# An antibody against a CDGSH iron-binding domain

A histidine stands out at this site: it closes the motif that names our target, a CDGSH-type iron-binding zinc finger from Actinomycetota. The binder is an antibody Fv. Every structure and binding change here is a computational prediction, not an observation.

Target: MIGPEESVTITAYPDGPLLVRGAAVIENSDGEPIPVSRRTVALCRCGLSTIKPFCDGTHKASGFRTDV

Starting design: VH: QVQLVQSGAEVKKPGSSVKVSCKASGGSIDDYLISWVRQAPGQGLEWMGWIVPIYSMTNYAQKFQGRVIITADESSNTAYMELNSLKSEDTAVYYCAKRPIYNPDYDSSDYNVALDIWGQGTMVTVSS VL: DIVLTQTPLSLPVSLGDQASISCRSSQSVEFSEGFYLFHWYLQKPGQSPKLLIYKVSDRFSGVPDRFSGSGSGTDFTLKISRVEAEDLGVYFCSQLSKDPTITFGAGTKLELK

Here is the predicted structure of the unmutated complex.
């Protein structure tokens, strides 16, 4: 399978979410695309978001740390 | 400063529907989770559901599942709550309220995770 | 299903009194270790609710330091060290569950004797 040529970057910032930039498609568990009107998407890393898989800021509110 | 301004009071008959609007100013609804909370006369607060417009995500309280539809229109910066099959028990003031969600495009350190700004409320009266 | 039980339902006071309002949950509302999404709101007569305390003990912007929140597990308390006239109204506790759902206590009316 030959995929699209556009690059997608995923950046793991310390103490924060995964930031997805580029032409990525985020799907729910049924394989349906989740529409997003923002170019940069923040994915939950702390496990505490109330809107998973997306970040809602609970990593800051809870004091989540990655140590690196 | 962010404000949420709701549509005006409504009088409805049993079995009909109501759609209440909640327009944000001073901020974008794409940065919010918008909750709908109602308060019957002389009663406490009852959460109905929320929407996260930027991700097109909704969550409804089990009591209202199947009767409530929460939507948003990003171009008008407005959220909506529609309640169908109205009963006299649905007579209440309906509030929208927001909390911020993470926006990676600008730095903010203050995510209180609570409903920090509330609309003025919309009285919906259901009577025969 | 988490139920928040507030006591008392009515709290008559004189201005200058200390006031204490309790909220008890039917089960632990610990969202993660040491972290609670537990909040207090004040609704003055004829007004919308306003956020007062979030995350158990953090005062929202503009809230005077005479307000303090505490608690853990199932038991939470809001204290007002010296009641002023602007503090009168109905206080609601609230929590956000992992489901995620929001629940409110029935309210405590702080009123003059």
């Amino acid at each position: 399978m030959i995929g699209p040529e556009e690059s997608v970057t995923i950046t793991a910032y310390p103490d924060g979410p995964l930031l997805v930039r580029g032409a990525a498609v985020i799907e729910n568990s049924d394989g349906e695309p989740i529409p997003v009107s923002r170019r940069t998407v923040a994915l939950c890393r702390c496990g505490l978001s109330t809107i998973k898989p997306f970040c809602d800021g609970t990593h800051k509110a809870s004091g989540f740390r990655t140590d690196v | 400063q962010v404000q949420l301004v709701q549509s005006g009071a409504e009088v409805k008959k049993p079995g009909s529907s109501v759609k209440v609007s909640c327009k944000a100013s001073g901020g974008s609804i794409d940065d919010y989770l918008i909750s709908w909370v109602r308060q019957a006369p002389g009663q406490g607060l009852e959460w109905m559901g929320w929407i996260v417009p930027i991700y097109s995500m909704t969550n409804y309280a089990q009591k209202f599942q199947g009767r409530v539809i929460i939507t948003a229109d990003e171009s008008s910066n407005t959220a909506y709550m529609e309640l169908n099959s109205l009963k006299s028990e649905d007579t209440a003031v309906y509030y929208c309220a927001k909390r911020p969600i993470y926006n990676p495009d600008y730095d903010s350190s203050d995510y209180n995770v609570a409903l920090d700004i509330w609309g003025q409320g919309t009285m919906v009266t259901v009577s025969s | 299903d988490i139920v928040l039980t507030q006591t008392p339902l009515s709290l008559p006071v004189s201005l200058g009194d200390q006031a204490s309002i309790s909220c008890r949950s039917s089960q632990s509302v610990e969202f993660s270790e040491g972290f609670y999404l537990f909040h207090w709101y004040l609704q003055k007569p004829g007004q919308s609710p306003k956020l007062l305390i979030y995350k158990v003990s953090d005062r929202f912007s503009g809230v005077p330091d005479r307000f303090s929140g505490s608690g853990s597990g199932t038991d939470f308390t809001l204290k007002i060290s010296r009641v002023e006239a602007e503090d009168l109204g109905v206080y609601f506790c609230s929590q956000l569950s992992k489901d995620p759902t929001i629940t409110f206590g029935a309210g405590t009316k702080l009123e003059l004797k």

Numbering is sequential along each chain. Binder residues are marked heavy or light; all others, including that histidine, His59, are the target's. Each trial is compared with the working design, the best so far.

## Heavy CDR-H2 and the target's Pro35

What does heavy Ser56Gly do?

Result: It is predicted to be tolerated, without gain, so the starting design stays. The serine only grazes Pro35 and glycine makes no lasting contact, so there seems little to lose.

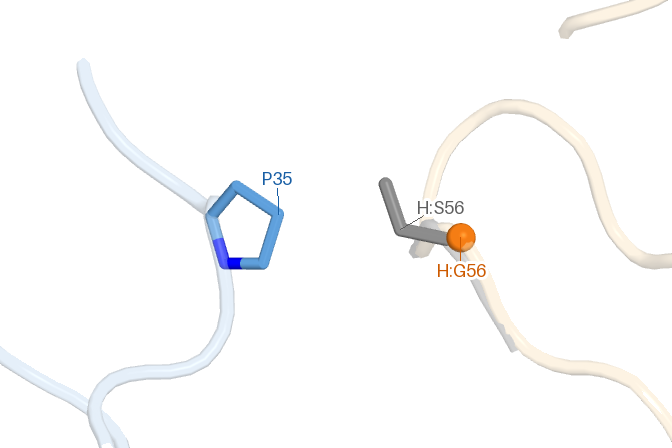
Heavy Ser56Gly beside Pro35, with the old side chain gray, the new one orange and target residues blue. Dashes in these pictures mark polar contacts in a single prediction; only those that persist from model to model count as bonds in the text.

## Heavy CDR-H3 and the surface around His59

What if we combine heavy Tyr102Asn and heavy Tyr111Gln?

Result: Predicted affinity decreases. Heavy Tyr102 lay against Pro17, Ala42, Cys55, Asp56 and His59, and heavy Tyr111 against Gly57 and Lys60. The mutant cannot be placed reliably; smaller polar side chains probably cover these surfaces poorly.

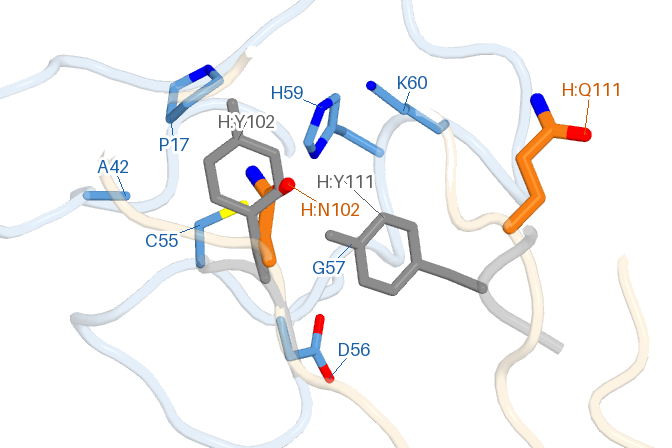
Heavy Tyr102Asn and Tyr111Gln with Pro17, Cys55, His59 and Lys60.

How about heavy Ile101His with light Lys55Phe?

Result: Predicted binding is essentially unchanged, and neither is kept. Histidine meets Ile51 and Asp56 as isoleucine did. Phenylalanine still touches Ala61 but loses lysine's hydrogen bond to its backbone, which appears dispensable.

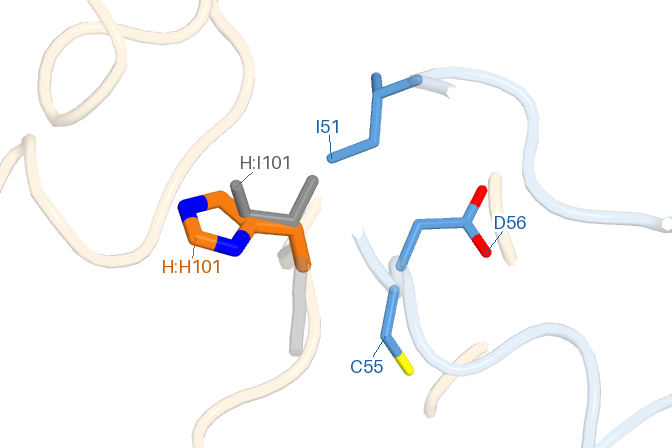
Heavy Ile101His with Ile51, Cys55 and Asp56.

What happens with heavy Tyr102Trp?

Result: Predicted affinity increases, and this becomes the working design. Tryptophan keeps Pro17, Ala42, Cys55 and His59, adds Tyr13, Leu19 and Gly57, and shifts its backbone hydrogen bond from Arg38 to Asp56. The larger ring probably fills this partly hydrophobic surface more completely. CDR-H2 also gains hydrogen bonds to the target's backbone.

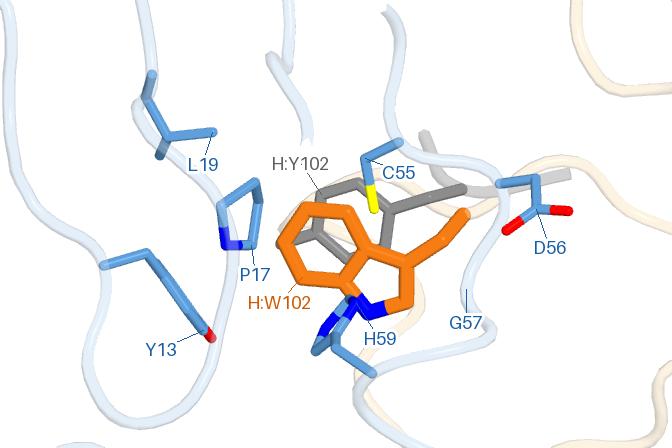
Heavy Tyr102Trp with Tyr13, Pro17, Leu19 and His59.

And heavy Trp102Leu with heavy Asp107Trp?

Result: The pair is predicted to be severely damaging, and its placement is uncertain. It removes both the ring beside His59 and an aspartate that hydrogen-bonded to Tyr13 and formed a salt bridge with Lys60. Either change could contribute.

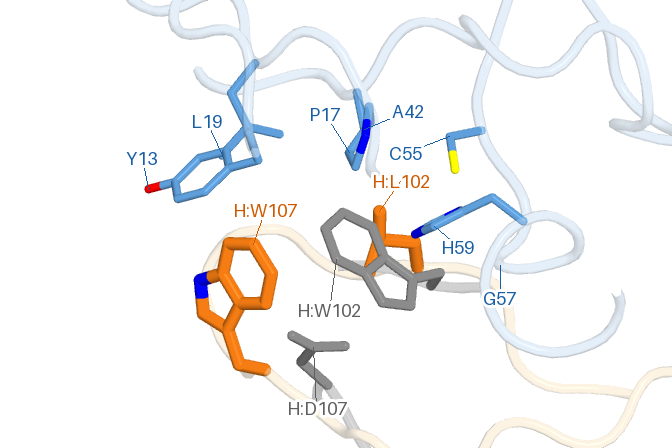
Heavy Trp102Leu and Asp107Trp with Tyr13, Pro17, Leu19 and His59.

## The light chain near Thr50, and the heavy loops

What follows from light Leu37Asp and light Leu96Thr?

Result: The mutant scores below the working design. Light Leu96 rested against Thr50, which threonine hardly reaches; light position 37 only brushes Thr50 either way. Lost nonpolar contact, or a poorly compensated charge, may be responsible.

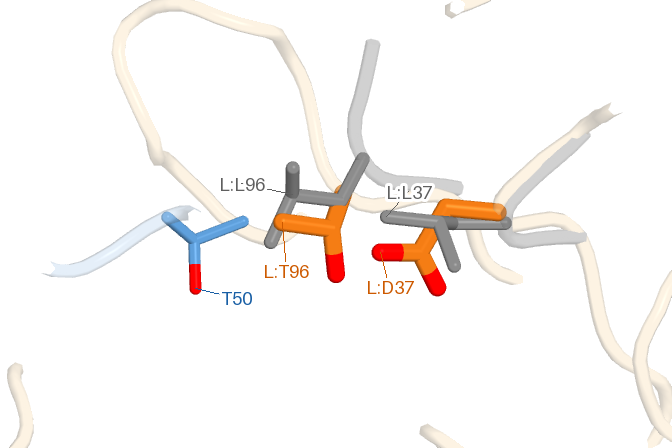
Light Leu96Thr and Leu37Asp beside Thr50.

What of heavy Ile54Val and Asp107Pro together with light Phe35Leu and Leu37Tyr?

Result: The set is predicted to be advantageous, and all four carry forward. Tyrosine hydrogen-bonds to Thr58 and lies against it and Ala61, where leucine did not reach. Valine retains Ser37 and Arg38, and light Leu35 retains Ala61 and Ser62. Proline touches Tyr13 but gives up aspartate's polar bonds. The tyrosine is a plausible contributor, though no mutation is isolated.

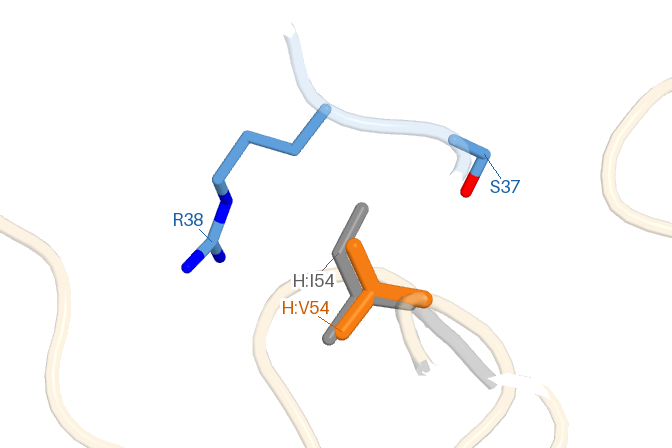
Heavy Ile54Val with Ser37 and Arg38.

## The CDR-H3 tip and the CDR-L1 edge

How does heavy Trp102Phe fare?

Result: Predicted affinity decreases sharply. Phenylalanine holds the central contacts, including His59, but loses Tyr13, Leu19 and Gly57. Being aromatic is apparently not enough; tryptophan's reach seems to matter.

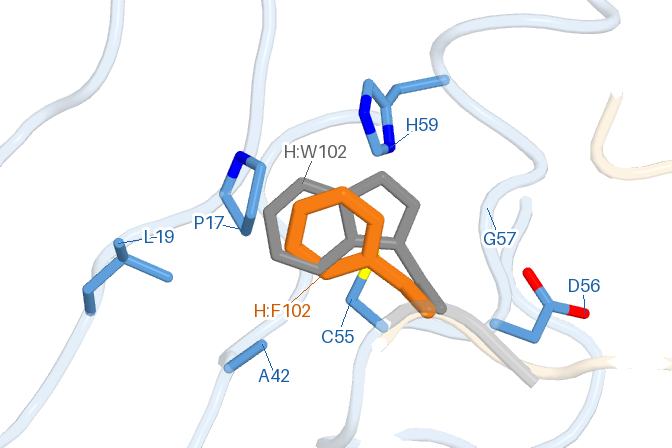
Heavy Trp102Phe with Pro17, Leu19, Gly57 and His59.

What about heavy Pro107Ile with light Phe31Leu?

Result: This design is predicted to bind worse. Isoleucine loses proline's contact with Tyr13. Phenylalanine spanned Leu48, Thr50 and Thr58, whereas leucine just skims Leu48. Reduced coverage or an altered loop shape could explain the drop.

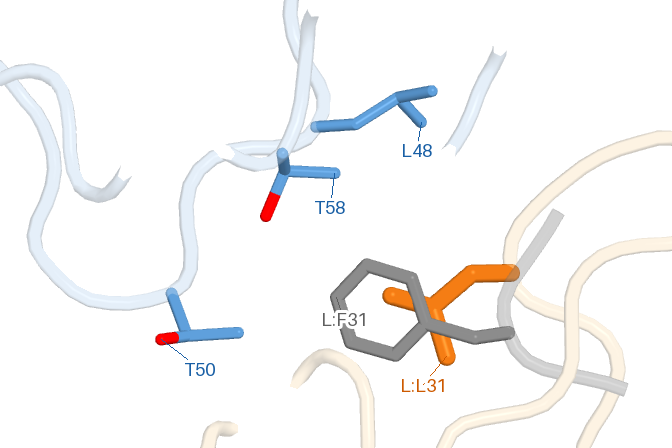
Light Phe31Leu with Leu48, Thr50 and Thr58.

Where do heavy Leu33Ile and Ser56Leu, plus light Leu35Trp and Pro100Arg, take us?

Result: They are predicted to impair binding greatly. Heavy position 33 remains marginal, and heavy Leu56 loses serine's hydrogen bond to the Pro35 backbone. Tryptophan adds Leu48 and Thr58. Arginine bonds to the Thr50 backbone but brings positive charge near Lys52. Repulsion or crowding may outweigh the added contacts.

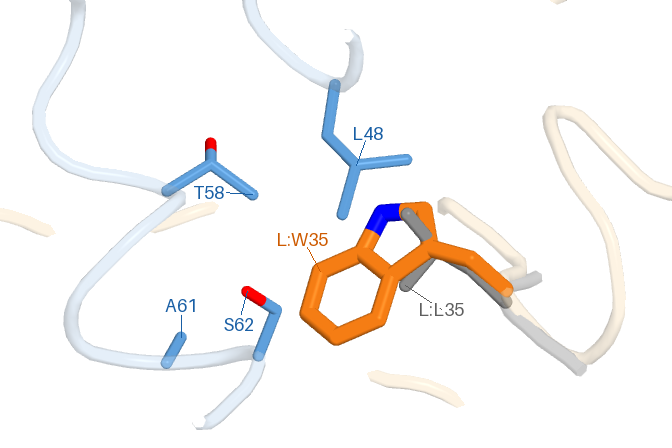
Light Leu35Trp with Leu48, Thr58, Ala61 and Ser62, the old binder laid onto the new pose.

Suppose we make heavy Val54Ile, Trp102Tyr and Pro107Glu with light Phe31Tyr?

Result: The variant scores far below the working design. Heavy Tyr102 misses Tyr13 and Leu19, glutamate finds no stable partner, and isoleucine lacks the backbone bond to Ser37. Light Tyr31 bonds to the Leu48 backbone but leaves Thr58. The shorter reach at heavy position 102 fits earlier trials, though it may not act alone.

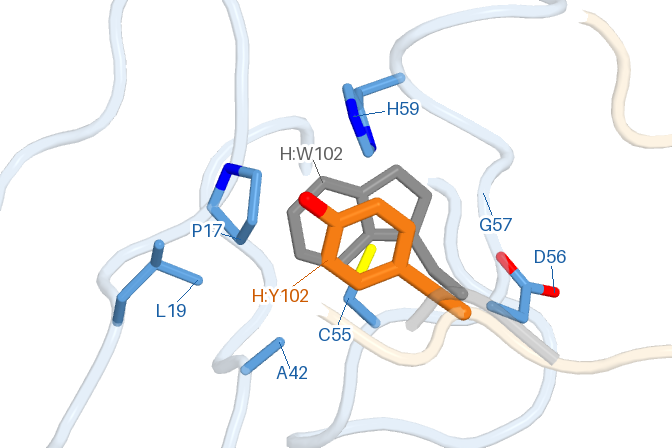
Heavy Trp102Tyr with Pro17, Leu19, Cys55 and His59.

What does heavy Pro107Lys do alone?

Result: Predicted affinity decreases steeply. Proline touched Tyr13, while lysine makes no lasting contact, and heavy Tyr55 loses its hydrogen bond to Ala42. Proline may brace the loop, or positive charge may be unwelcome where aspartate once paired with Lys60.

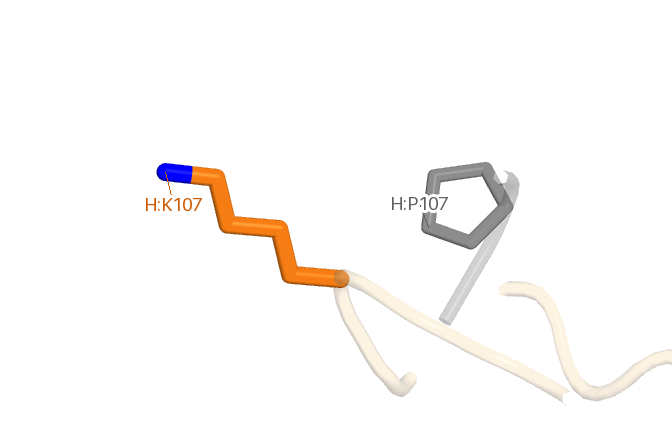
Heavy Pro107Lys, with the old binder laid onto the new pose and no target residue close enough to draw.

## The rim from Gly47 to Ser62

What comes of heavy Val113Gly with light Lys98Arg?

Result: The pair is predicted to improve binding, and both join the working design. Glycine gives up a faint contact with Asp56, while arginine brushes Gly47 and Leu48, where lysine had no steady partner. These contacts do not explain the gain. Heavy Pro107 even leaves Tyr13, so that contact seems inessential.

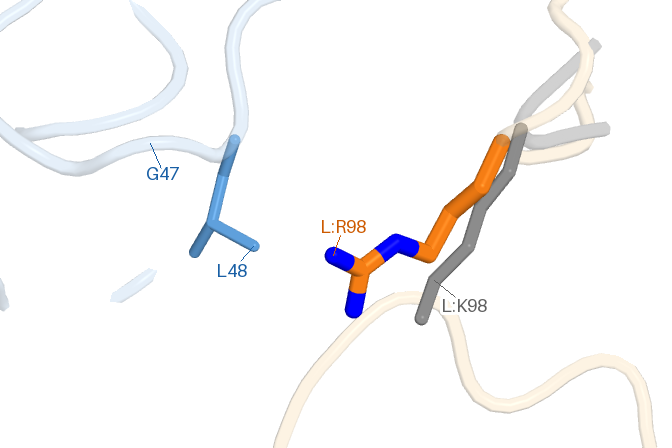
Light Lys98Arg with Gly47 and Leu48.

And light Leu35Glu?

Result: It is predicted to be strongly damaging. Glutamate keeps Ala61 but loses Ser62, and light Ser32 and Tyr37 lose packing with Leu48 and Thr58. This uncharged patch probably offers a carboxylate little in return for shedding water.

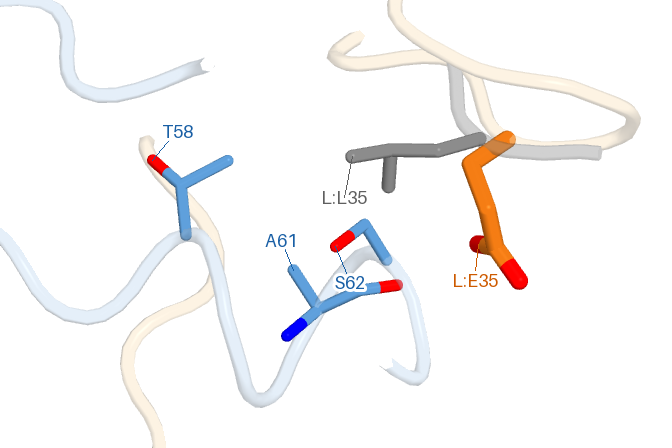
Light Leu35Glu with Thr58, Ala61 and Ser62.

## CDR-H2 along the target's Pro35 to Arg38 loop

What is the effect of heavy Pro53Tyr?

Result: It scores level with the working design and is not kept. Both side chains merely graze Ser37, so the ring apparently finds nothing new.

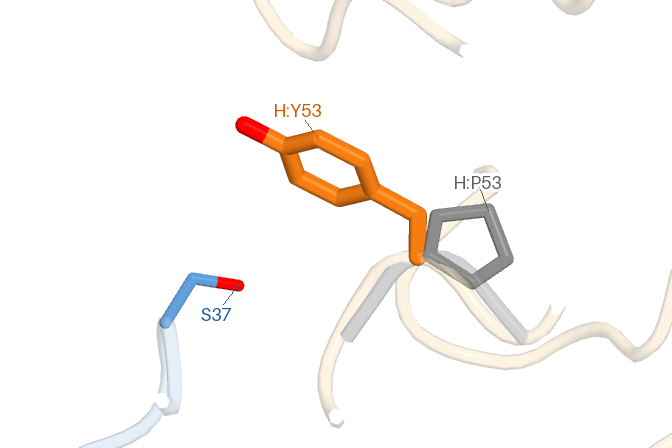
Heavy Pro53Tyr beside Ser37.

What about heavy Tyr55Trp with heavy Pro100Ser?

Result: Predicted affinity decreases. Tryptophan keeps Val36 and Phe54 and reaches Arg38 and Val41, but loses Ile51 and tyrosine's hydrogen bond to the Ala42 backbone. Heavy position 100 stays marginal, though neighboring heavy Arg99 loses its salt bridge with Asp56. Either the bulkier ring or a looser loop could be responsible.

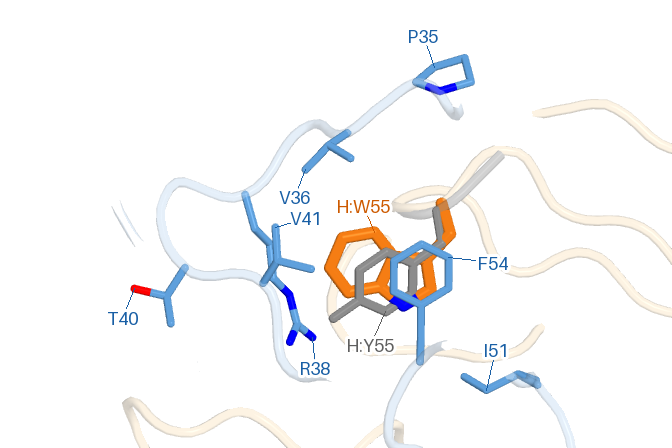
Heavy Tyr55Trp with Val36, Arg38, Val41, Ile51 and Phe54.

## What this target wants

The best design carries heavy Ile54Val, Tyr102Trp, Asp107Pro and Val113Gly, and light Phe35Leu, Leu37Tyr and Lys98Arg. It is predicted to bind far better than the start, with a confidently modelled interface.

Final design: VH: QVQLVQSGAEVKKPGSSVKVSCKASGGSIDDYLISWVRQAPGQGLEWMGWIVPVYSMTNYAQKFQGRVIITADESSNTAYMELNSLKSEDTAVYYCAKRPIWNPDYPSSDYNGALDIWGQGTMVTVSS VL: DIVLTQTPLSLPVSLGDQASISCRSSQSVEFSEGLYYFHWYLQKPGQSPKLLIYKVSDRFSGVPDRFSGSGSGTDFTLKISRVEAEDLGVYFCSQLSRDPTITFGAGTKLELK

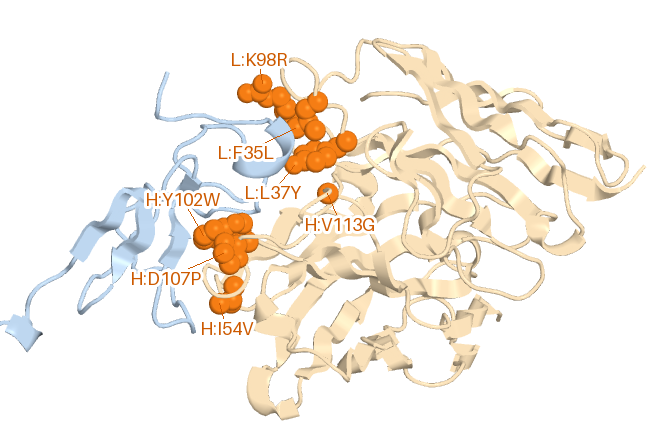
The final complex, target pale blue and binder pale orange, with side chains that differ from the start as orange spheres.

The predictions most clearly favor tryptophan at heavy 102, stretching from Tyr13 and Leu19 to His59. They also favor proline over lysine at heavy 107, and nonpolar leucine over glutamate at light 35, against Ala61 and Ser62.

Less directly, they support tyrosine at heavy 55 against Val36, Ile51 and Phe54, phenylalanine at light 31 over Leu48 and Thr50, leucine at light 96 against Thr50, and tyrosine at light 37 bonding to Thr58. Heavy Asp31 and Arg99 supply modelled salt bridges to Arg38 and Asp56, though neither was varied.

The predictions argue against shrinking heavy 102, putting acid beside Ala61 or, more tentatively, bringing positive charge toward Lys52 or Lys60.